# Swapping side chains on a nanobody against tRNA-specific adenosine deaminase 2

The surface this nanobody covers on tRNA-specific adenosine deaminase 2, from Pancrustacea, has three parts: a helix near the N-terminus, a neighboring strand with the loop leading into it, and the end of a second helix. Every structure and binding outcome here is a computer prediction, with nothing measured.

Target sequence: MDWSIYMNKSLNLAKEALKAGEVPVGCIFVDNDGNILASGRNTVNETKNATRHAEINCIDIIIEDGLLEKLSTITVVVTVEPCIMCAAMLTNIGCTKIIYGCANDRFGGCGTVLMVPGLEKLKVQGDFYGNQSMDLLKQFYKGQNPNAPKNKVKRKAIKL

Starting nanobody: QVQLVESGGGLVQSGDSLRLSCTASGRIFDDSNVGWYRQAPGKRRELVADITRLETTAYADSVKGRFTISRDNTKDTVYLQMNSLKPEDTAVYYCNANKYYGRNRYWGKGTQVTVSS

Numbering runs sequentially along each chain, without an antibody scheme. At the start, the binder's framework and CDR2 lie along the first helix, with binder D50 paired to target K9, while CDR3 reaches target L37, R41 and D65. Each mutant carries one swap in the binder and is compared with the parent sequence, the best design up to that point.

## G102N

Problem: Does G102N, in CDR3, give the target a stronger partner?

Solution: No, a weaker one is predicted. The glycine has no steady contact with the target, yet with asparagine the binder cannot be placed reliably. The loop may need glycine's flexibility or small size.

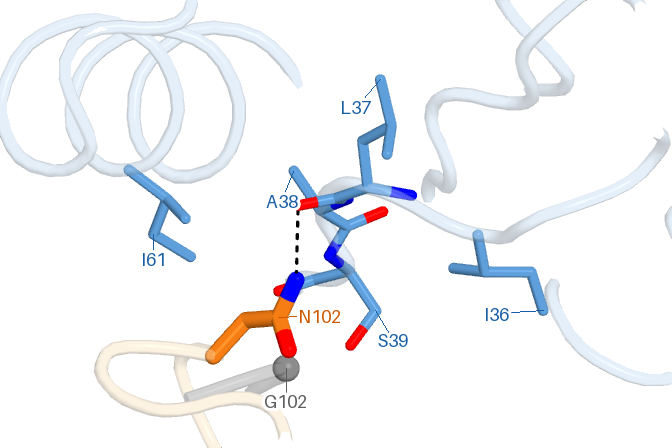
G102N near target I36, L37, A38, S39 and I61, with the old side chain gray, the new one orange and target residues blue. These views use one predicted model apiece and draw its polar contacts as dashes; the description keeps to bonds found in a majority of the models.

## Y100W

Problem: What is the expected effect of Y100W, in CDR3?

Solution: Essentially none. Tyrosine hydrogen-bonds to target R41, whereas tryptophan only grazes S39 and G40. Binder R103 gains a salt bridge to target D65 as binder R105 loses its packing against L37, so the changes may offset each other.

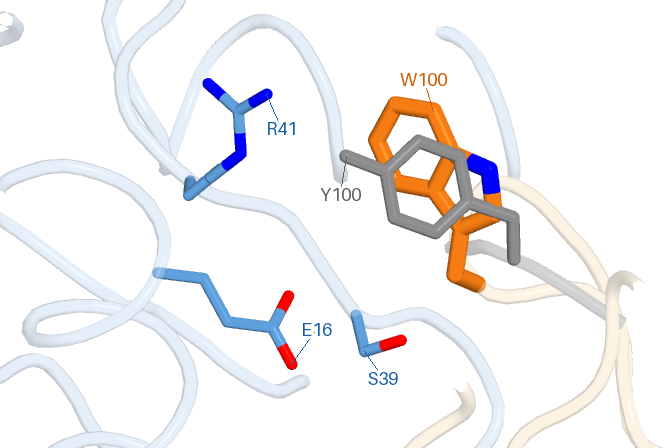
Y100W with target E16, S39 and R41.

## Y59R

Problem: What does Y59R, in CDR2, do to binding?

Solution: Predicted binding stays about the same. Both side chains merely brush target I5 and N8, so the new charge finds no partner.

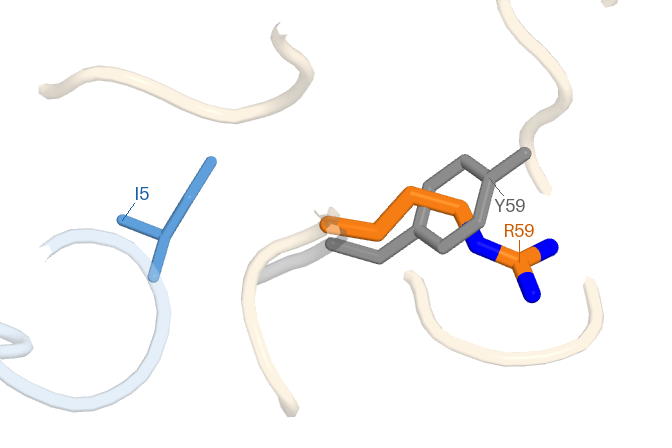
Y59R with target I5.

## G102S

Problem: Does G102S, in CDR3, make a stronger binder?

Solution: No, it is predicted to be weaker. As with asparagine, no dependable binding pose emerges. Even a small side chain is unwelcome, suggesting that glycine matters for the loop's shape.

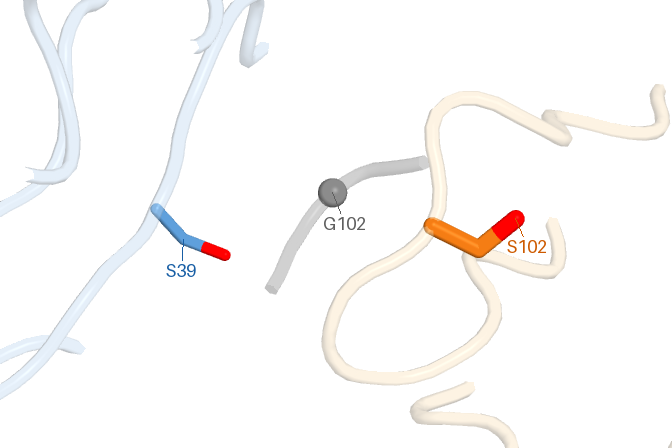
G102S laid onto the earlier design's pose, with target S39.

## T52Q

Problem: How is T52Q, in CDR2, expected to affect binding?

Solution: It is expected to enhance binding. Threonine hardly reaches target E16, while the longer glutamine hydrogen-bonds to N12 and E16 and rests against N12. Binder R53 also gains a salt bridge to target E16, and binder Y101 pairs its backbone with that of target S39. This mutant becomes the parent sequence.

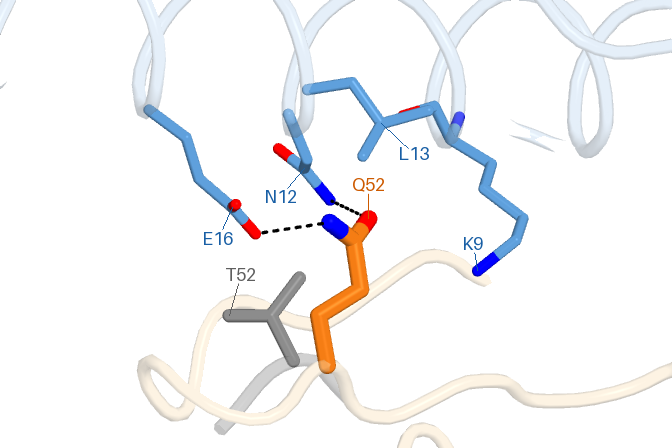
T52Q with target K9, N12, L13 and E16.

## Q52P

Problem: What does Q52P do at this same CDR2 position?

Solution: It leaves predicted binding about level. Proline gives up glutamine's hydrogen bonds and just skims target K9. The pose shifts: binder R53, L54 and T56 lose contacts with target E16 and N12, while binder A58, Y59 and D61 gain them with target K9, N8 and S4. The new grip may compensate, but Q52 stays.

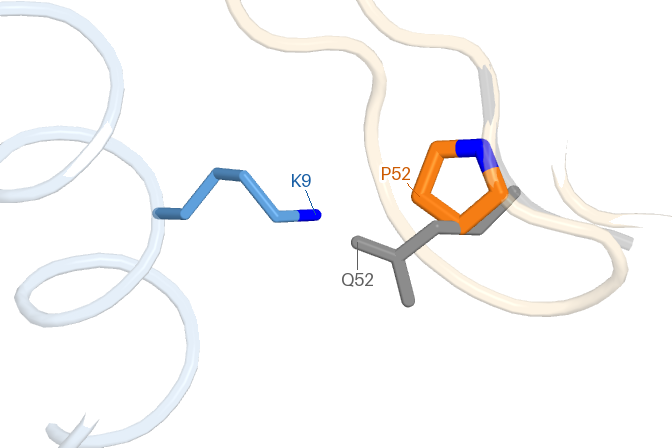
Q52P with target K9, the old binder laid onto the new pose.

## R103Q

Problem: Does R103Q, in CDR3, give the target a stronger partner?

Solution: No, an equivalent one is predicted. Arginine lies against target I61 and forms a salt bridge with E64, while glutamine hydrogen-bonds to E64. A neutral polar group seems sufficient, even though binder Q52, R53 and Y101 also lose bonds.

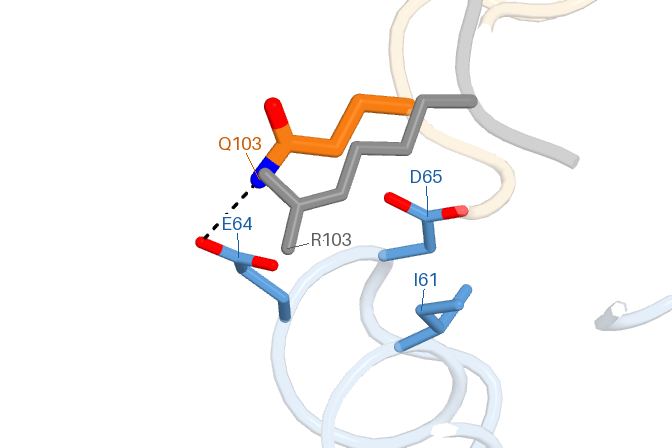
R103Q with target I61, E64 and D65.

## R53K

Problem: What is the expected effect of R53K, in CDR2?

Solution: Little or none. Arginine's salt bridge to target E16 fades to a glancing contact, and binder Q52 loses its hydrogen bond to target N12. Lysine keeps a positive charge near the acid, which may be enough.

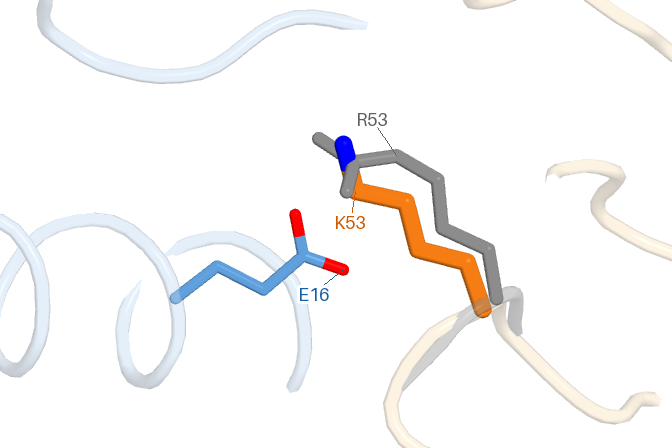
R53K with target E16.

## N33D

Problem: What does N33D, in CDR1, do to binding?

Solution: It greatly enhances predicted binding. Asparagine only brushes target K9 and S39, but the similarly sized aspartate forms a salt bridge with K9, joining binder D50 at that lysine. The added charge pairing apparently far outweighs a lost hydrogen bond between binder Q52 and target E16. D33 enters the parent sequence.

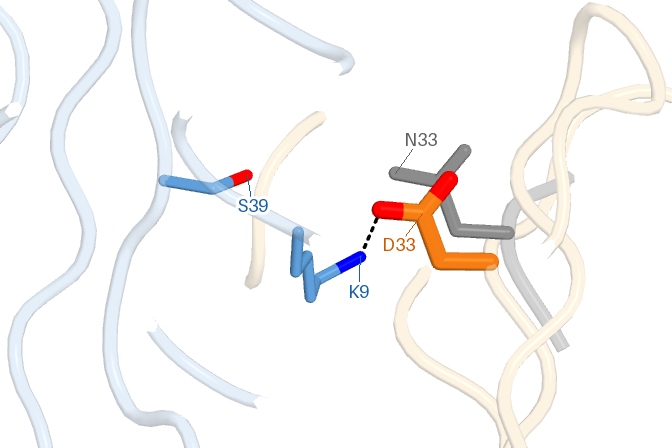
N33D with target K9 and S39.

## R103D

Problem: Does R103D, in CDR3, make a stronger binder?

Solution: No, a much weaker one is predicted. Arginine's contacts with target I61 and E64 vanish, and aspartate sits near the like-charged D65. Binder Y101 loses its backbone pairing and packing with target S39, although binder Q52 regains its bond to E16. Since neutral glutamine is tolerated, repulsion is the likely cause.

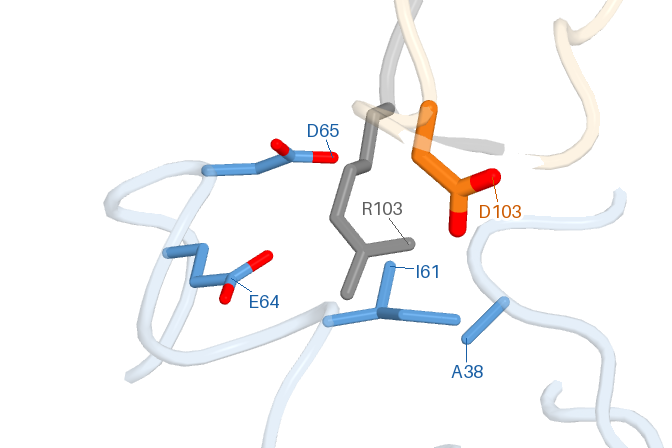
R103D with target A38, I61, E64 and D65.

## D33E

Problem: How is D33E, in CDR1, expected to affect binding?

Solution: It should enhance binding, by prediction. Glutamate keeps the salt bridge to target K9 and, being one carbon longer, also hydrogen-bonds to S39, linking helix and strand. Binder Q52 trades its bond to target N12 for one to K9, and binder R44 and L54 settle against target M1 and K19. The parent sequence now carries E33 and Q52.

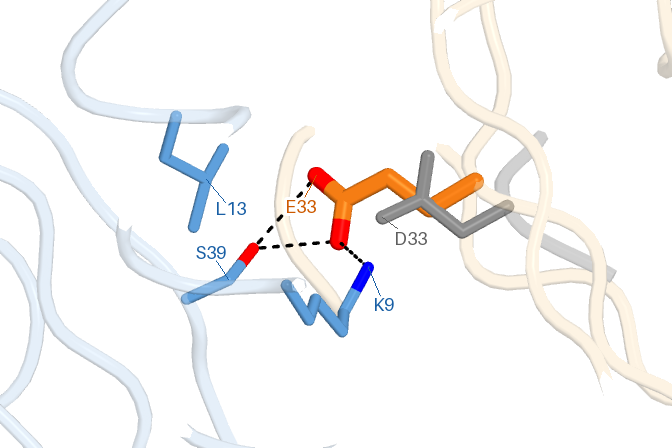
D33E with target K9, L13 and S39.

## Q52T

Problem: What does Q52T, restoring the original CDR2 residue, do to binding?

Solution: It sharply impairs predicted binding. Glutamine now hydrogen-bonds to the side chain and backbone of target K9 and leans on L13, whereas threonine only grazes N12 and E16. Binder L54, N98 and Y101 also lose contacts with target K19, I36 and S39. Threonine seems too short to take over glutamine's role.

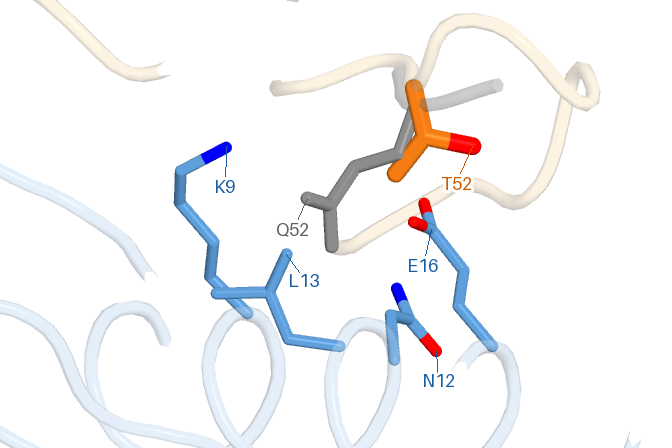
Q52T with target K9, N12, L13 and E16.

## L54Y

Problem: Does L54Y, in CDR2, give the target a stronger partner?

Solution: No, a far weaker one is predicted. Leucine nestles against target E16 and K19, while tyrosine keeps only E16. Binder R53 loses its salt bridge, and binder Q52 swaps its K9 side-chain bond and L13 packing for a bond to N12. The bulky ring probably unsettles the loop, at a cost that new packing between binder R103 and target E64 does not repay.

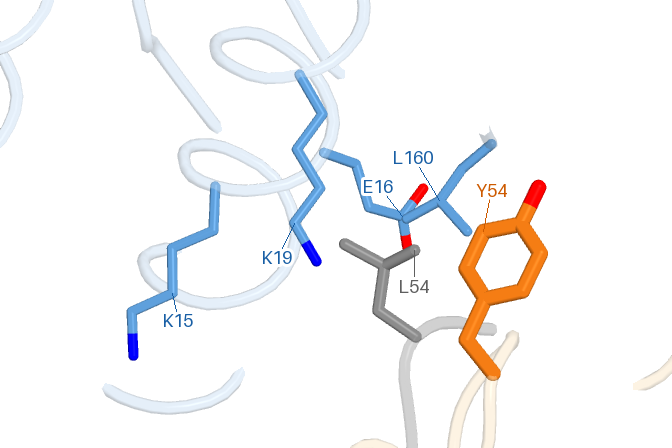
L54Y with target K15, E16, K19 and L160.

## Y101G

Problem: What is the expected effect of Y101G, in CDR3?

Solution: It is expected to diminish binding. Tyrosine lies against target L13 and S39, hydrogen-bonds to E16 and binds S39 through its backbone. Glycine retains only the backbone-to-backbone bond, suggesting that the side chain does real work. Binder L54 and N98 lose contacts too, although binder R105 gains packing against target L37.

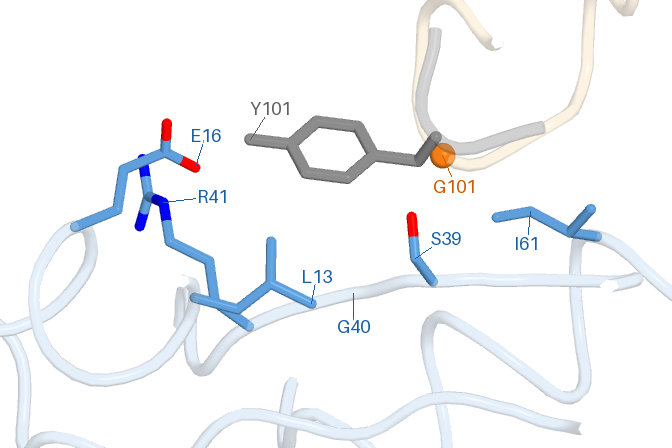
Y101G with target L13, E16, S39, G40, R41 and I61.

## V34F

Problem: What does V34F, in CDR1, do to binding?

Solution: It severely impairs predicted binding. Neither residue makes steady contact with the target, so direct contacts do not explain this. Binder Q52 loses its hold on target K9 and L13, hinting that the larger ring disturbs the nanobody's own packing.

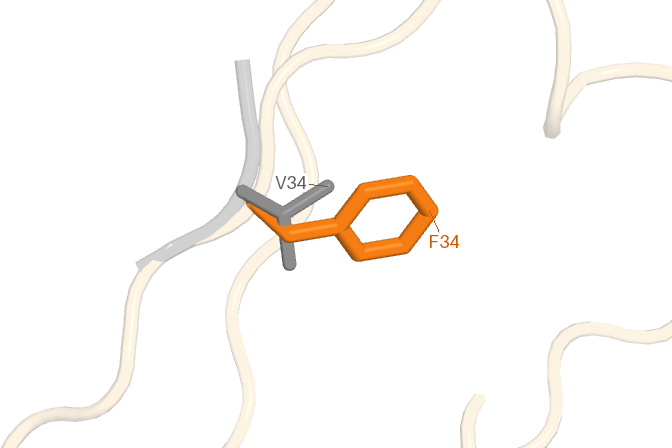
V34F, with no target residue close enough to draw.

## T56G

Problem: Does T56G, in CDR2, make a stronger binder?

Solution: No, predicted binding is about equal. Threonine rests against target N12, which glycine scarcely reaches. Binder Q52 loses its bond to the target K9 backbone and binder L54 its packing against K19, but these losses appear affordable.

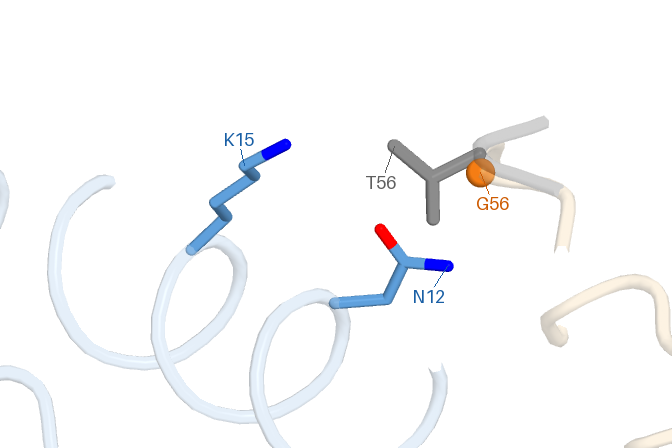
T56G with target N12 and K15.

## Y101Q

Problem: How is Y101Q, in CDR3, expected to affect binding?

Solution: It is expected to diminish binding greatly. Glutamine loses all of tyrosine's contacts with target L13, E16 and S39 and only brushes I61. Binder Q52 and R103 lose contacts with target K9 and I61, while binder R105 gains one with L37. Unlike glycine, glutamine forfeits even the backbone pairing, which may explain the larger drop.

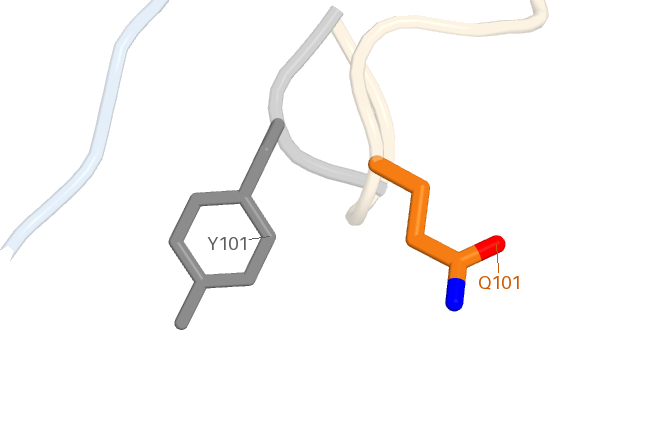
Y101Q, the old binder laid onto the new pose, with no target residue close enough to draw.

## R53S

Problem: What does R53S, in CDR2, do to binding?

Solution: It strongly impairs predicted binding. The salt bridge to target E16 disappears and serine finds no steady partner. Binder R44, Q52 and L54 also lose contacts with target M1, the K9 backbone and E16. Lysine is tolerated in an earlier parent sequence, so a long, positive side chain seems to be what matters.

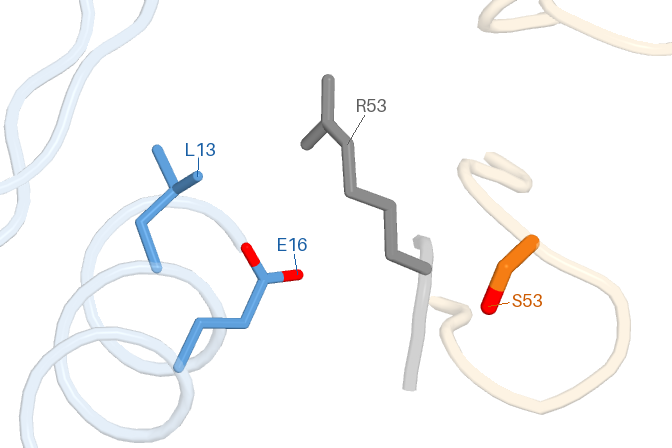
R53S with target L13 and E16.

## What this target wants

The best design is the N33E/T52Q mutant, predicted to bind far better than the starting nanobody, with a confidently modelled interface.

Final sequence: QVQLVESGGGLVQSGDSLRLSCTASGRIFDDSEVGWYRQAPGKRRELVADIQRLETTAYADSVKGRFTISRDNTKDTVYLQMNSLKPEDTAVYYCNANKYYGRNRYWGKGTQVTVSS

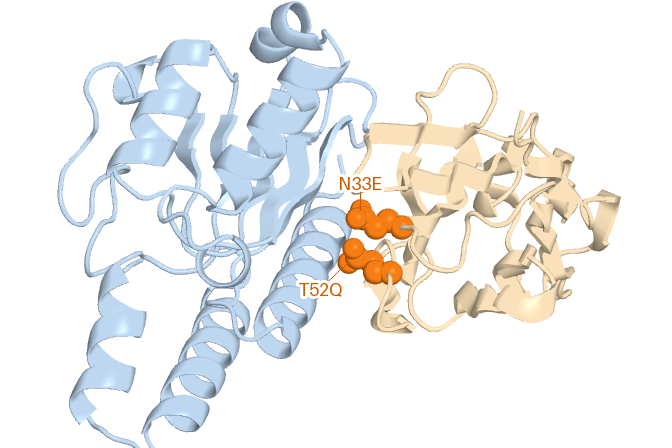
The whole final complex, target pale blue and binder pale orange, with side chains that differ from the start as orange spheres.

The predictions favor surrounding target K9 with acidic and polar groups: an acid at binder position 33, preferably glutamate, which also reaches target S39, and glutamine at 52, alongside the untested D50. Around target E16, they favor a long, positive side chain at binder position 53 and leucine over tyrosine at 54.

In CDR3, they favor tyrosine at 101 to span target L13, E16 and S39, and glycine at 102. Position 103 faces target E64 and D65 and accepts arginine or glutamine. Binder positions 56, 59 and 100 each tolerate the swap tried.

The models argue against an acid at 103, bulky rings at 34 or 54, short polar residues at 52 or 53, and replacing Y101 or G102.